# Helical contacts between a minibinder and an HPt domain

The target is an HPt domain-containing protein from Maridesulfovibrio. Its site is a helical surface that combines nonpolar side chains with small residues and several acidic groups. A 78-residue minibinder meets it through its first and third helices.

Target sequence: MLGESTYIVKIDPDLIDLAPVLMESLNQELDKMMLHIDDANFEKIEELAHSSRGAALTFGFDAYARKLRQLKKTSLDKDVLETIIIFKELRLLLDNVEFI

Starting binder: DDYREHMRNLLEMILRPLAEKVPKVKDPEIVDLFNEIRAEVESDDFEGDRSTFRRVLKGLRELYREIERARREAEEEE

Predicted structure:
Amino acid sequence: MLGESTYIVKIDPDLIDLAPVLMESLNQELDKMMLHIDDANFEKIEELAHSSRGAALTFGFDAYARKLRQLKKTSLDKDVLETIIIFKELRLLLDNVEFI
Amino acid sequence: DDYREHMRNLLEMILRPLAEKVPKVKDPEIVDLFNEIRAEVESDDFEGDRSTFRRVLKGLRELYREIERARREAEEEE
């Protein structure tokens, strides 16, 4: 478990200067989704997951986008435990990003 | 329309963190540039084509560069 894998993201050269802003935005969206679990507001979690996935695909965050699709599913199923697990996996991806 | 909405949403994802940074910089030219870009992106007339998207992105790159330069200069003076 130690030696977590680096999340390689191939980013459009036109976007590389904005990478810190993109990371900030994705982290803010994840924080918002995580707050909504306290109120069991799965509708809002699903909405935010949908929006974040569109941006992730455009920026080249393909693995993050795939995990967001899973999050949409667990939110629609109202599966608290799986949703929390996916939140942790999403955070791990964002914490280990390296742009190429 | 889906493409235009997708492009607008993507640009909003960039604009949102910048909106928090711009007031802290105390530079009217940076504020003006930010407001111009935001007004275009949020306008009903926003063209969601590739050339508009790339032009707006170039403006956002320039804005972020100026924000970071101004922030560093302010920190060095204190």
């Amino acid at each position: 478990m130690l030696g977590e894998s680096t999340y390689i993201v191939k980013i459009d050269p036109d976007l590389i200067d904005l990478a810190p802003v993109l990371m900030e935005s994705l982290n803010q969206e994840l924080d918002k989704m995580m707050l909504h679990i306290d109120d069991a507001n799965f509708e809002k979690i699903e909405e935010l997951a949908h929006s974040s996935r569109g941006a992730a695909l455009t920026f080249g965050f393909d693995a993050y986008a795939r995990k967001l699709r899973q999050l949409k599913k667990t939110s629609l199923d109202k599966d608290v435990l799986e949703t929390i697990i996916i939140f942790k996996e999403l955070r791990l991806l964002l914490d280990n990003v390296e742009f190429i | 329309d889906d493409y235009r909405e997708h492009m607008r949403n993507l640009l909003e994802m960039i604009l949102r963190p910048l909106a928090e940074k711009v007031p802290k910089v105390k530079d009217p030219e940076i504020v003006d540039l930010f407001n111009e870009i935001r007004a275009e992106v949020e306008s009903d007339d926003f063209e969601g084509d590739r050339s508009t998207f790339r032009r707006v992105l170039k403006g956002l790159r320039e804005l972020y560069r100026e924000i970071e330069r101004a922030r560093r200069e302010a920190e060095e003076e204190e």

All structures and outcomes here are computed, so each verdict reflects a prediction and not an experiment. Each mutant is made from the best design so far and compared with it.

## 1. Histidine 6 to asparagine

Changing histidine 6 to asparagine is favored by the calculation. In the binder's first helix, His6 lies against target Gly54 and hydrogen-bonds to Thr58. Asn6 keeps both partners, now with a backbone hydrogen bond to Thr58. Binder Asn9 also reaches target Ser51 and Ala55, and binder Leu10 reaches Leu22, suggesting that the smaller side chain lets the helix settle closer. The edit is kept.

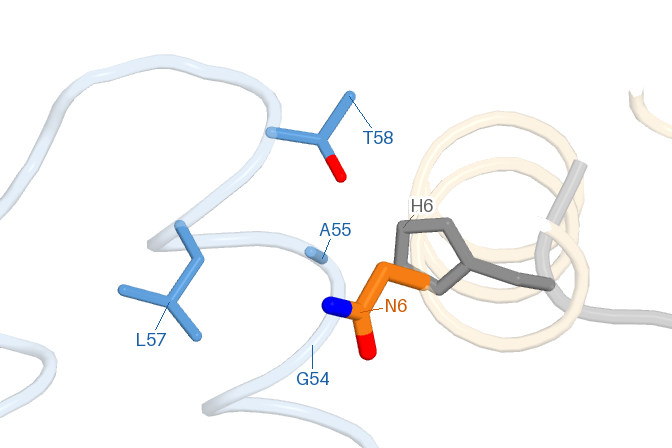
Binder histidine 6 (gray) to asparagine (orange), with target Gly54, Ala55, Leu57 and Thr58 in blue. In every panel, a dashed line is a polar contact in that particular model; the description keeps to bonds found in a majority of the models.

## 2. Isoleucine 14 to phenylalanine, proline 17 to lysine

The mutant combining isoleucine 14 to phenylalanine with proline 17 to lysine is expected to be a far weaker binder. Previously, binder Ile14 touches target Leu18, and Pro17 rests against Val21, Glu24 and Ser25. The mutant yields no reliable complex. Crowding by either larger residue is plausible, but their effects cannot be separated.

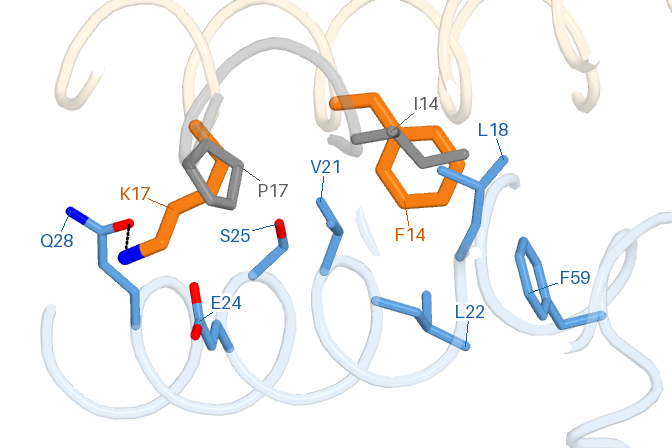
Isoleucine 14 to phenylalanine and proline 17 to lysine, with target Leu18, Val21, Leu22, Glu24 and Ser25.

## 3. Leucine 57 to phenylalanine

The calculation disfavors leucine 57 to phenylalanine. Both side chains, in the third helix, contact target Leu15. Some contacts form elsewhere, but binder Tyr64 loses target Leu18, so the ring may shift the helix unhelpfully.

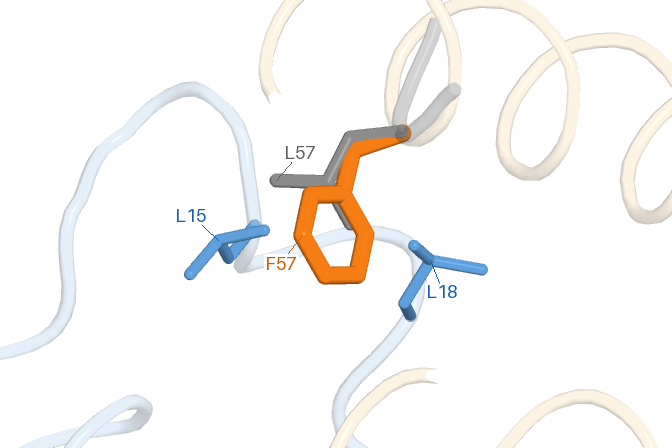
Leucine 57 to phenylalanine, with target Leu15 and Leu18.

## 4. Arginine 16 to threonine, arginine 61 to tyrosine

Together, arginine 16 to threonine and arginine 61 to tyrosine are computed to be strongly unfavorable. Binder Arg16 forms a salt bridge with target Glu29, though it sits near the like-charged Lys32. Binder Arg61 pairs with Asp14 and Asp17 and leans on Leu18. The mutant cannot be placed with confidence. Lost charge pairing is a likely cause, although neither edit can be singled out.

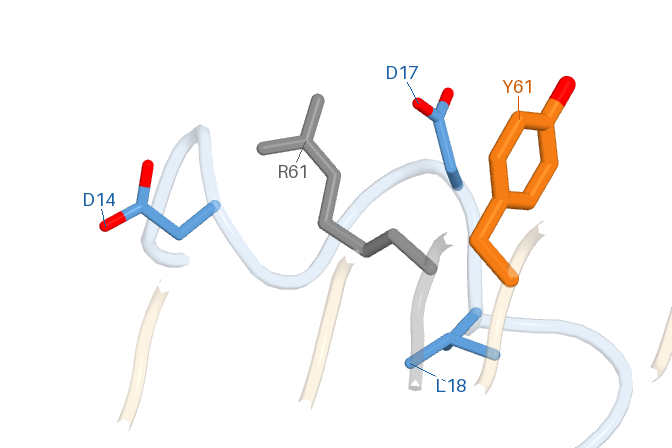
Arginine 61 to tyrosine, with target Asp14, Asp17 and Leu18.

## 5. Leucine 60 to methionine

Leucine 60 to methionine leaves predicted binding essentially unchanged. Either residue only grazes target Leu18, and binder Leu10 slips away from target Leu22 at no evident cost. Leu60 stays.

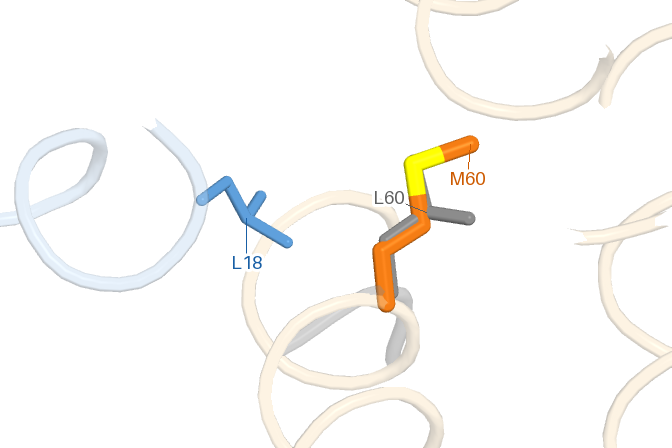
Leucine 60 to methionine, with target Leu18.

## 6. Asparagine 9 to phenylalanine, proline 17 to valine

With asparagine 9 to phenylalanine and proline 17 to valine, the mutant is expected to be a stronger binder. Asn9 touches target Ser51 and Ala55, whereas Phe9 lies against His50 and Ser51. Val17 keeps proline's partners, target Val21, Glu24 and Ser25, while binder Ile14 trades Leu18 for Val21. The ring offers a broader packing surface, and valine restores a backbone NH to the helix. Either could explain the gain, and both edits are carried forward.

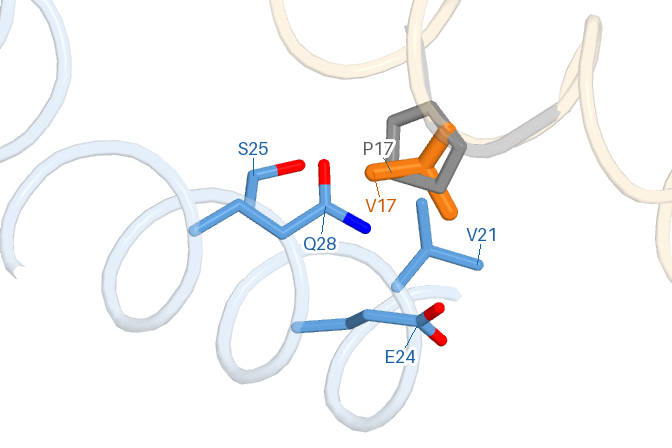
Proline 17 to valine, with target Val21, Glu24, Ser25 and Gln28.

## 7. Isoleucine 14 to leucine

The calculation is indifferent to isoleucine 14 to leucine. Both isomers contact target Val21 and Leu22, so the position of the branch appears unimportant. Ile14 is retained.

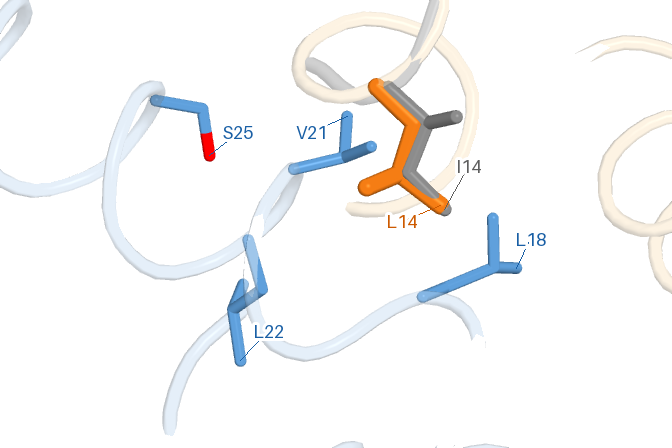
Isoleucine 14 to leucine, with target Leu18, Val21, Leu22 and Ser25.

## 8. Asparagine 6 to aspartate, glutamate 20 to tyrosine

Pairing asparagine 6 to aspartate with glutamate 20 to tyrosine is heavily disfavored by the calculation. Asp6 still touches target Gly54, but Tyr20 finds no lasting partner, whereas Glu20 hydrogen-bonds to target Gln28. Binder Glu5 and Phe9 both lose target His50. A new charge against the surface may unsettle this end of the helix, though the tyrosine could also be responsible.

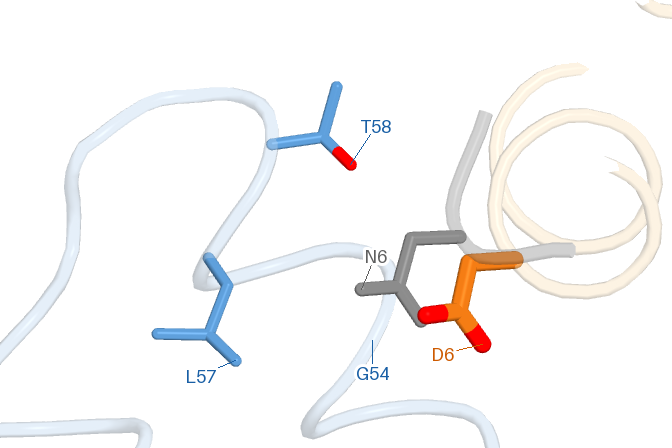
Asparagine 6 to aspartate, with target Gly54, Leu57 and Thr58.

## 9. Isoleucine 14 to proline

Isoleucine 14 to proline gives a much weaker predicted binder. Pro14 keeps target Leu22 but loses Val21. Farther along the helix, binder Glu5 and Phe9 release target His50, and Asn6 releases Gly54. Losses at this distance suggest that proline distorts the helix here.

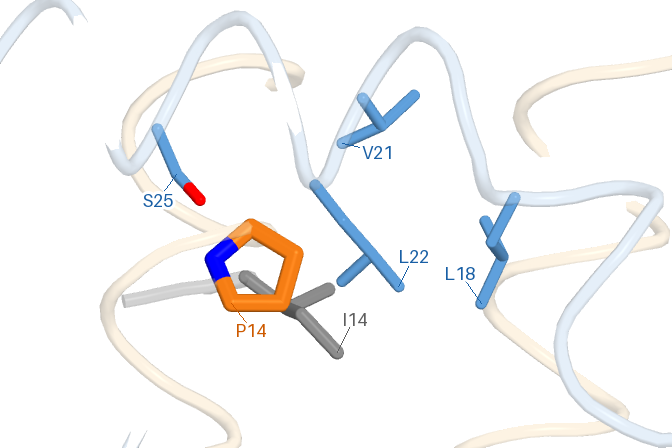
Isoleucine 14 to proline, with target Leu18, Val21, Leu22 and Ser25.

## 10. Glutamate 20 to threonine

Glutamate 20 to threonine is computed to be neutral. Thr20 has no persistent partner, giving up the hydrogen bond to target Gln28 but also escaping the like charge of Glu24. These effects may cancel, and the edit is not kept. Losing the Gln28 bond therefore seems insufficient to explain mutant 8.

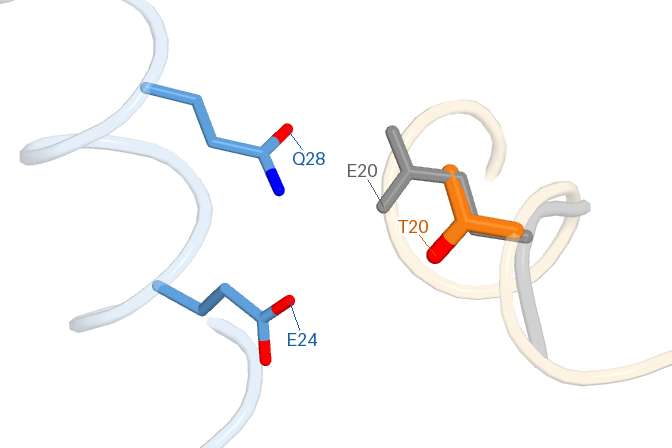
Glutamate 20 to threonine, with target Glu24 and Gln28.

## 11. Isoleucine 14 to methionine

Changing isoleucine 14 to methionine makes little difference to the prediction. Met14 keeps target Val21 and exchanges Leu22 for Leu18. As with leucine, an aliphatic chain that suits a helix seems adequate. The best design so far stands.

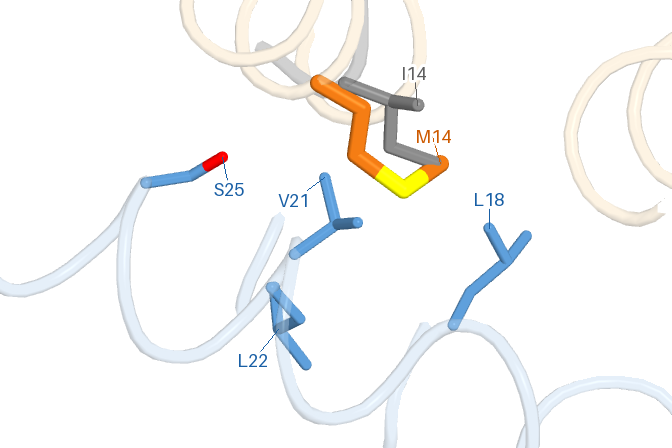
Isoleucine 14 to methionine, with target Leu18, Val21, Leu22 and Ser25.

## 12. Tyrosine 64 to alanine

Tyrosine 64 to alanine is computed to be unfavorable. From the third helix, the ring covers target Leu18, Pro20 and Val21, while alanine scarcely reaches Leu18. Uncovering this nonpolar patch probably accounts for the decline.

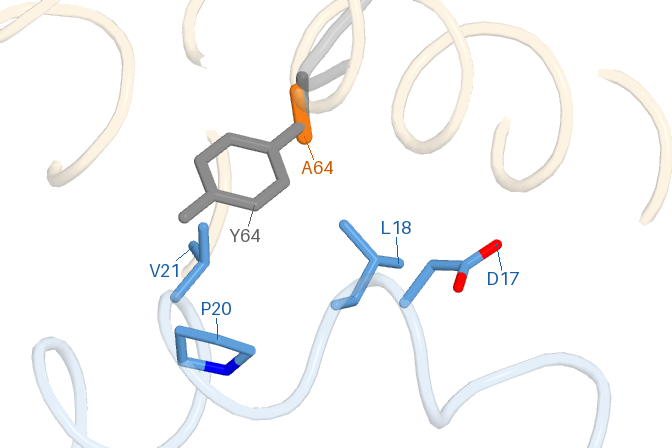
Tyrosine 64 to alanine, with target Asp17, Leu18, Pro20 and Val21.

## 13. Phenylalanine 9 to histidine, leucine 18 to asparagine

The calculation strongly disfavors phenylalanine 9 to histidine combined with leucine 18 to asparagine. Beforehand, binder Phe9 meets target His50 and Ser51, and binder Leu18 meets target Val21. Afterward, no dependable binding arrangement emerges. Both edits make a nonpolar contact polar, and either may be costly.

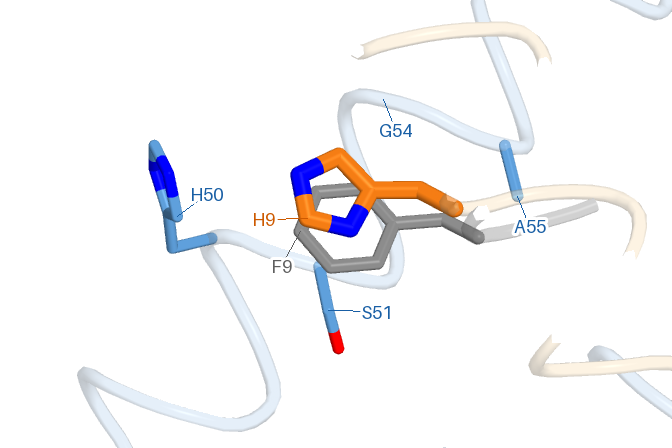
Phenylalanine 9 to histidine, with target His50, Ser51, Gly54 and Ala55.

## 14. Arginine 61 to lysine

Arginine 61 to lysine is neither favored nor disfavored by the calculation. Lys61 preserves the hydrogen bond to the backbone of target Asp14 and the contact with target Leu18, but lacks the Asp17 salt bridge. That bridge appears dispensable when a long, positive side chain remains. Arg61 stays.

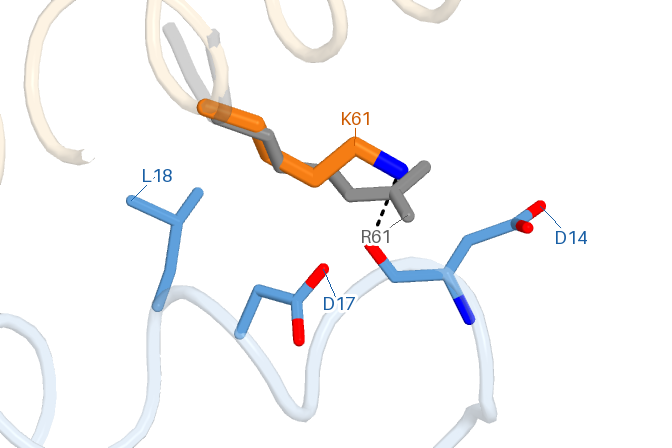
Arginine 61 to lysine, with target Asp14, Asp17 and Leu18.

## 15. Leucine 18 to glutamine

A much weaker binder is expected from leucine 18 to glutamine. Binder Leu18 rests against target Val21, but Gln18 holds no steady contact, and binder Arg61 loses its salt bridge to target Asp17. The leucine may both cover Val21 and support the binder's own helix packing. An amide suits neither role, consistent with mutant 13.

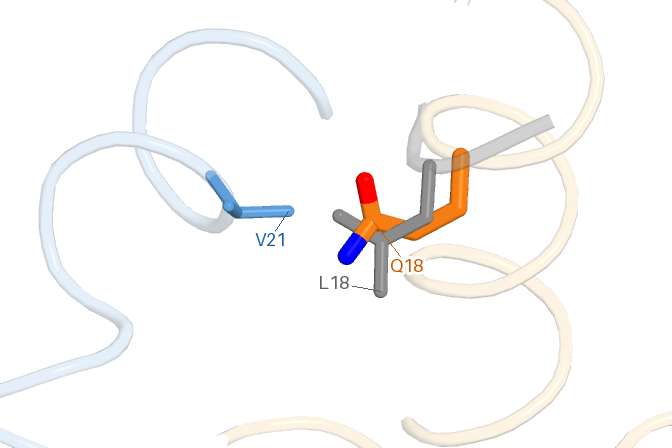
Leucine 18 to glutamine, with target Val21.

## 16. Leucine 10 to alanine

Leucine 10 to alanine is computed to be favorable. Despite its size, Ala10 retains leucine's partners, target Ala55, Thr58 and Phe59. Binder Ile14 now reaches Phe59, and binder Leu57 gains target Asp14 and Leu18, although binder Met13 loses a backbone hydrogen bond with Ser25. Removing bulk apparently allows a closer fit. This mutant becomes the best design so far.

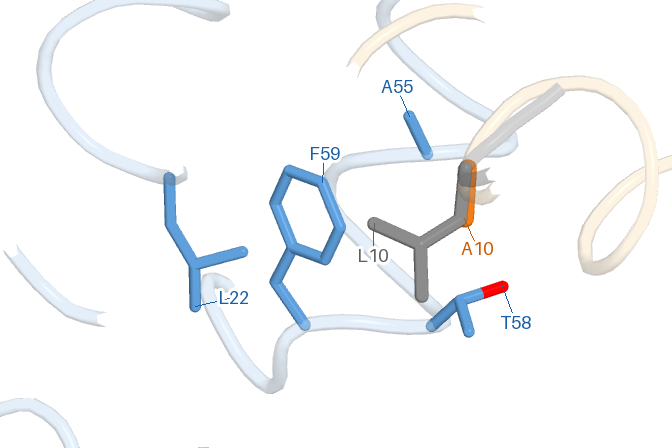
Leucine 10 to alanine, with target Leu22, Ala55, Thr58 and Phe59.

## 17. Methionine 7 to phenylalanine, arginine 61 to lysine

Methionine 7 to phenylalanine with arginine 61 to lysine leaves expected affinity about level. Phe7 makes fuller contact with target Thr58, which Met7 only brushes. Lys61 keeps target Leu18 and the Asp14 backbone bond, but loses the salt bridges to Asp14 and Asp17. Neither edit is kept.

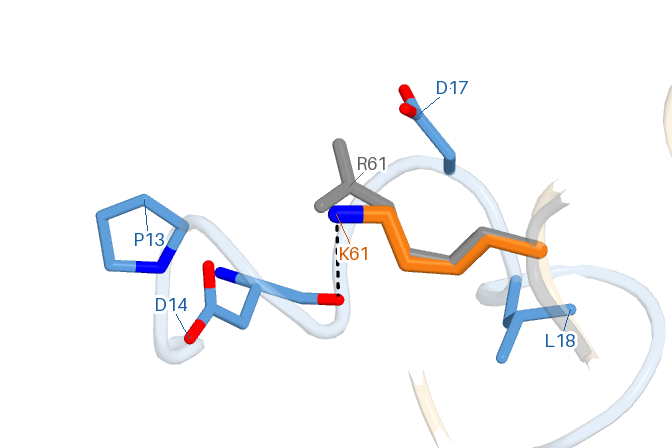
Arginine 61 to lysine, with target Pro13, Asp14, Asp17 and Leu18.

## The resulting design and what the target wants

The best design overall is mutant 16, carrying Asn6, Phe9, Ala10 and Val17. Its interface is modelled with confidence, and it is expected to bind far more strongly than the starting design.

Final binder: DDYRENMRFALEMILRVLAEKVPKVKDPEIVDLFNEIRAEVESDDFEGDRSTFRRVLKGLRELYREIERARREAEEEE

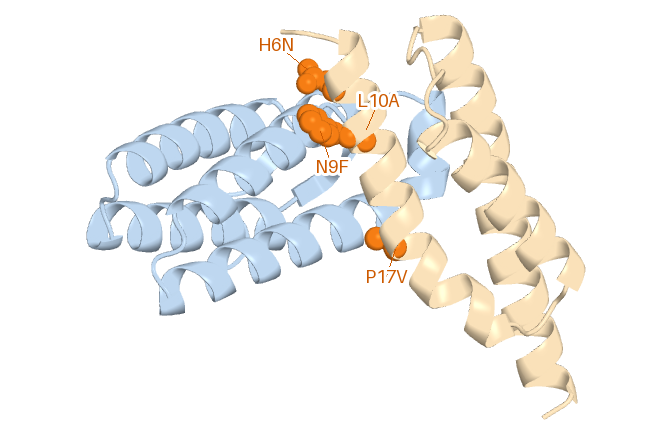
The final complex, with the target pale blue, the binder pale orange and side chains that differ from the start as orange spheres.

The predictions favor compact residues where the first helix crosses target Gly54, Ala55, Thr58 and Phe59: asparagine at binder position 6 and alanine at 10. Phe9 and Val17 are favored as a pair. Around target Leu18, Val21 and Leu22, nonpolar packing appears central, with isoleucine, leucine or methionine at binder position 14, leucine at 18 and a tyrosine ring at 64.

Binder Arg16, Lys21 and Arg61 complement the target's acidic groups, though only position 61 is varied alone, and it accepts lysine. Positions 20 and 60 tolerate threonine and methionine, respectively. The calculations argue against proline at 14, a polar amide at 18, phenylalanine at 57 and trimming the ring at 64.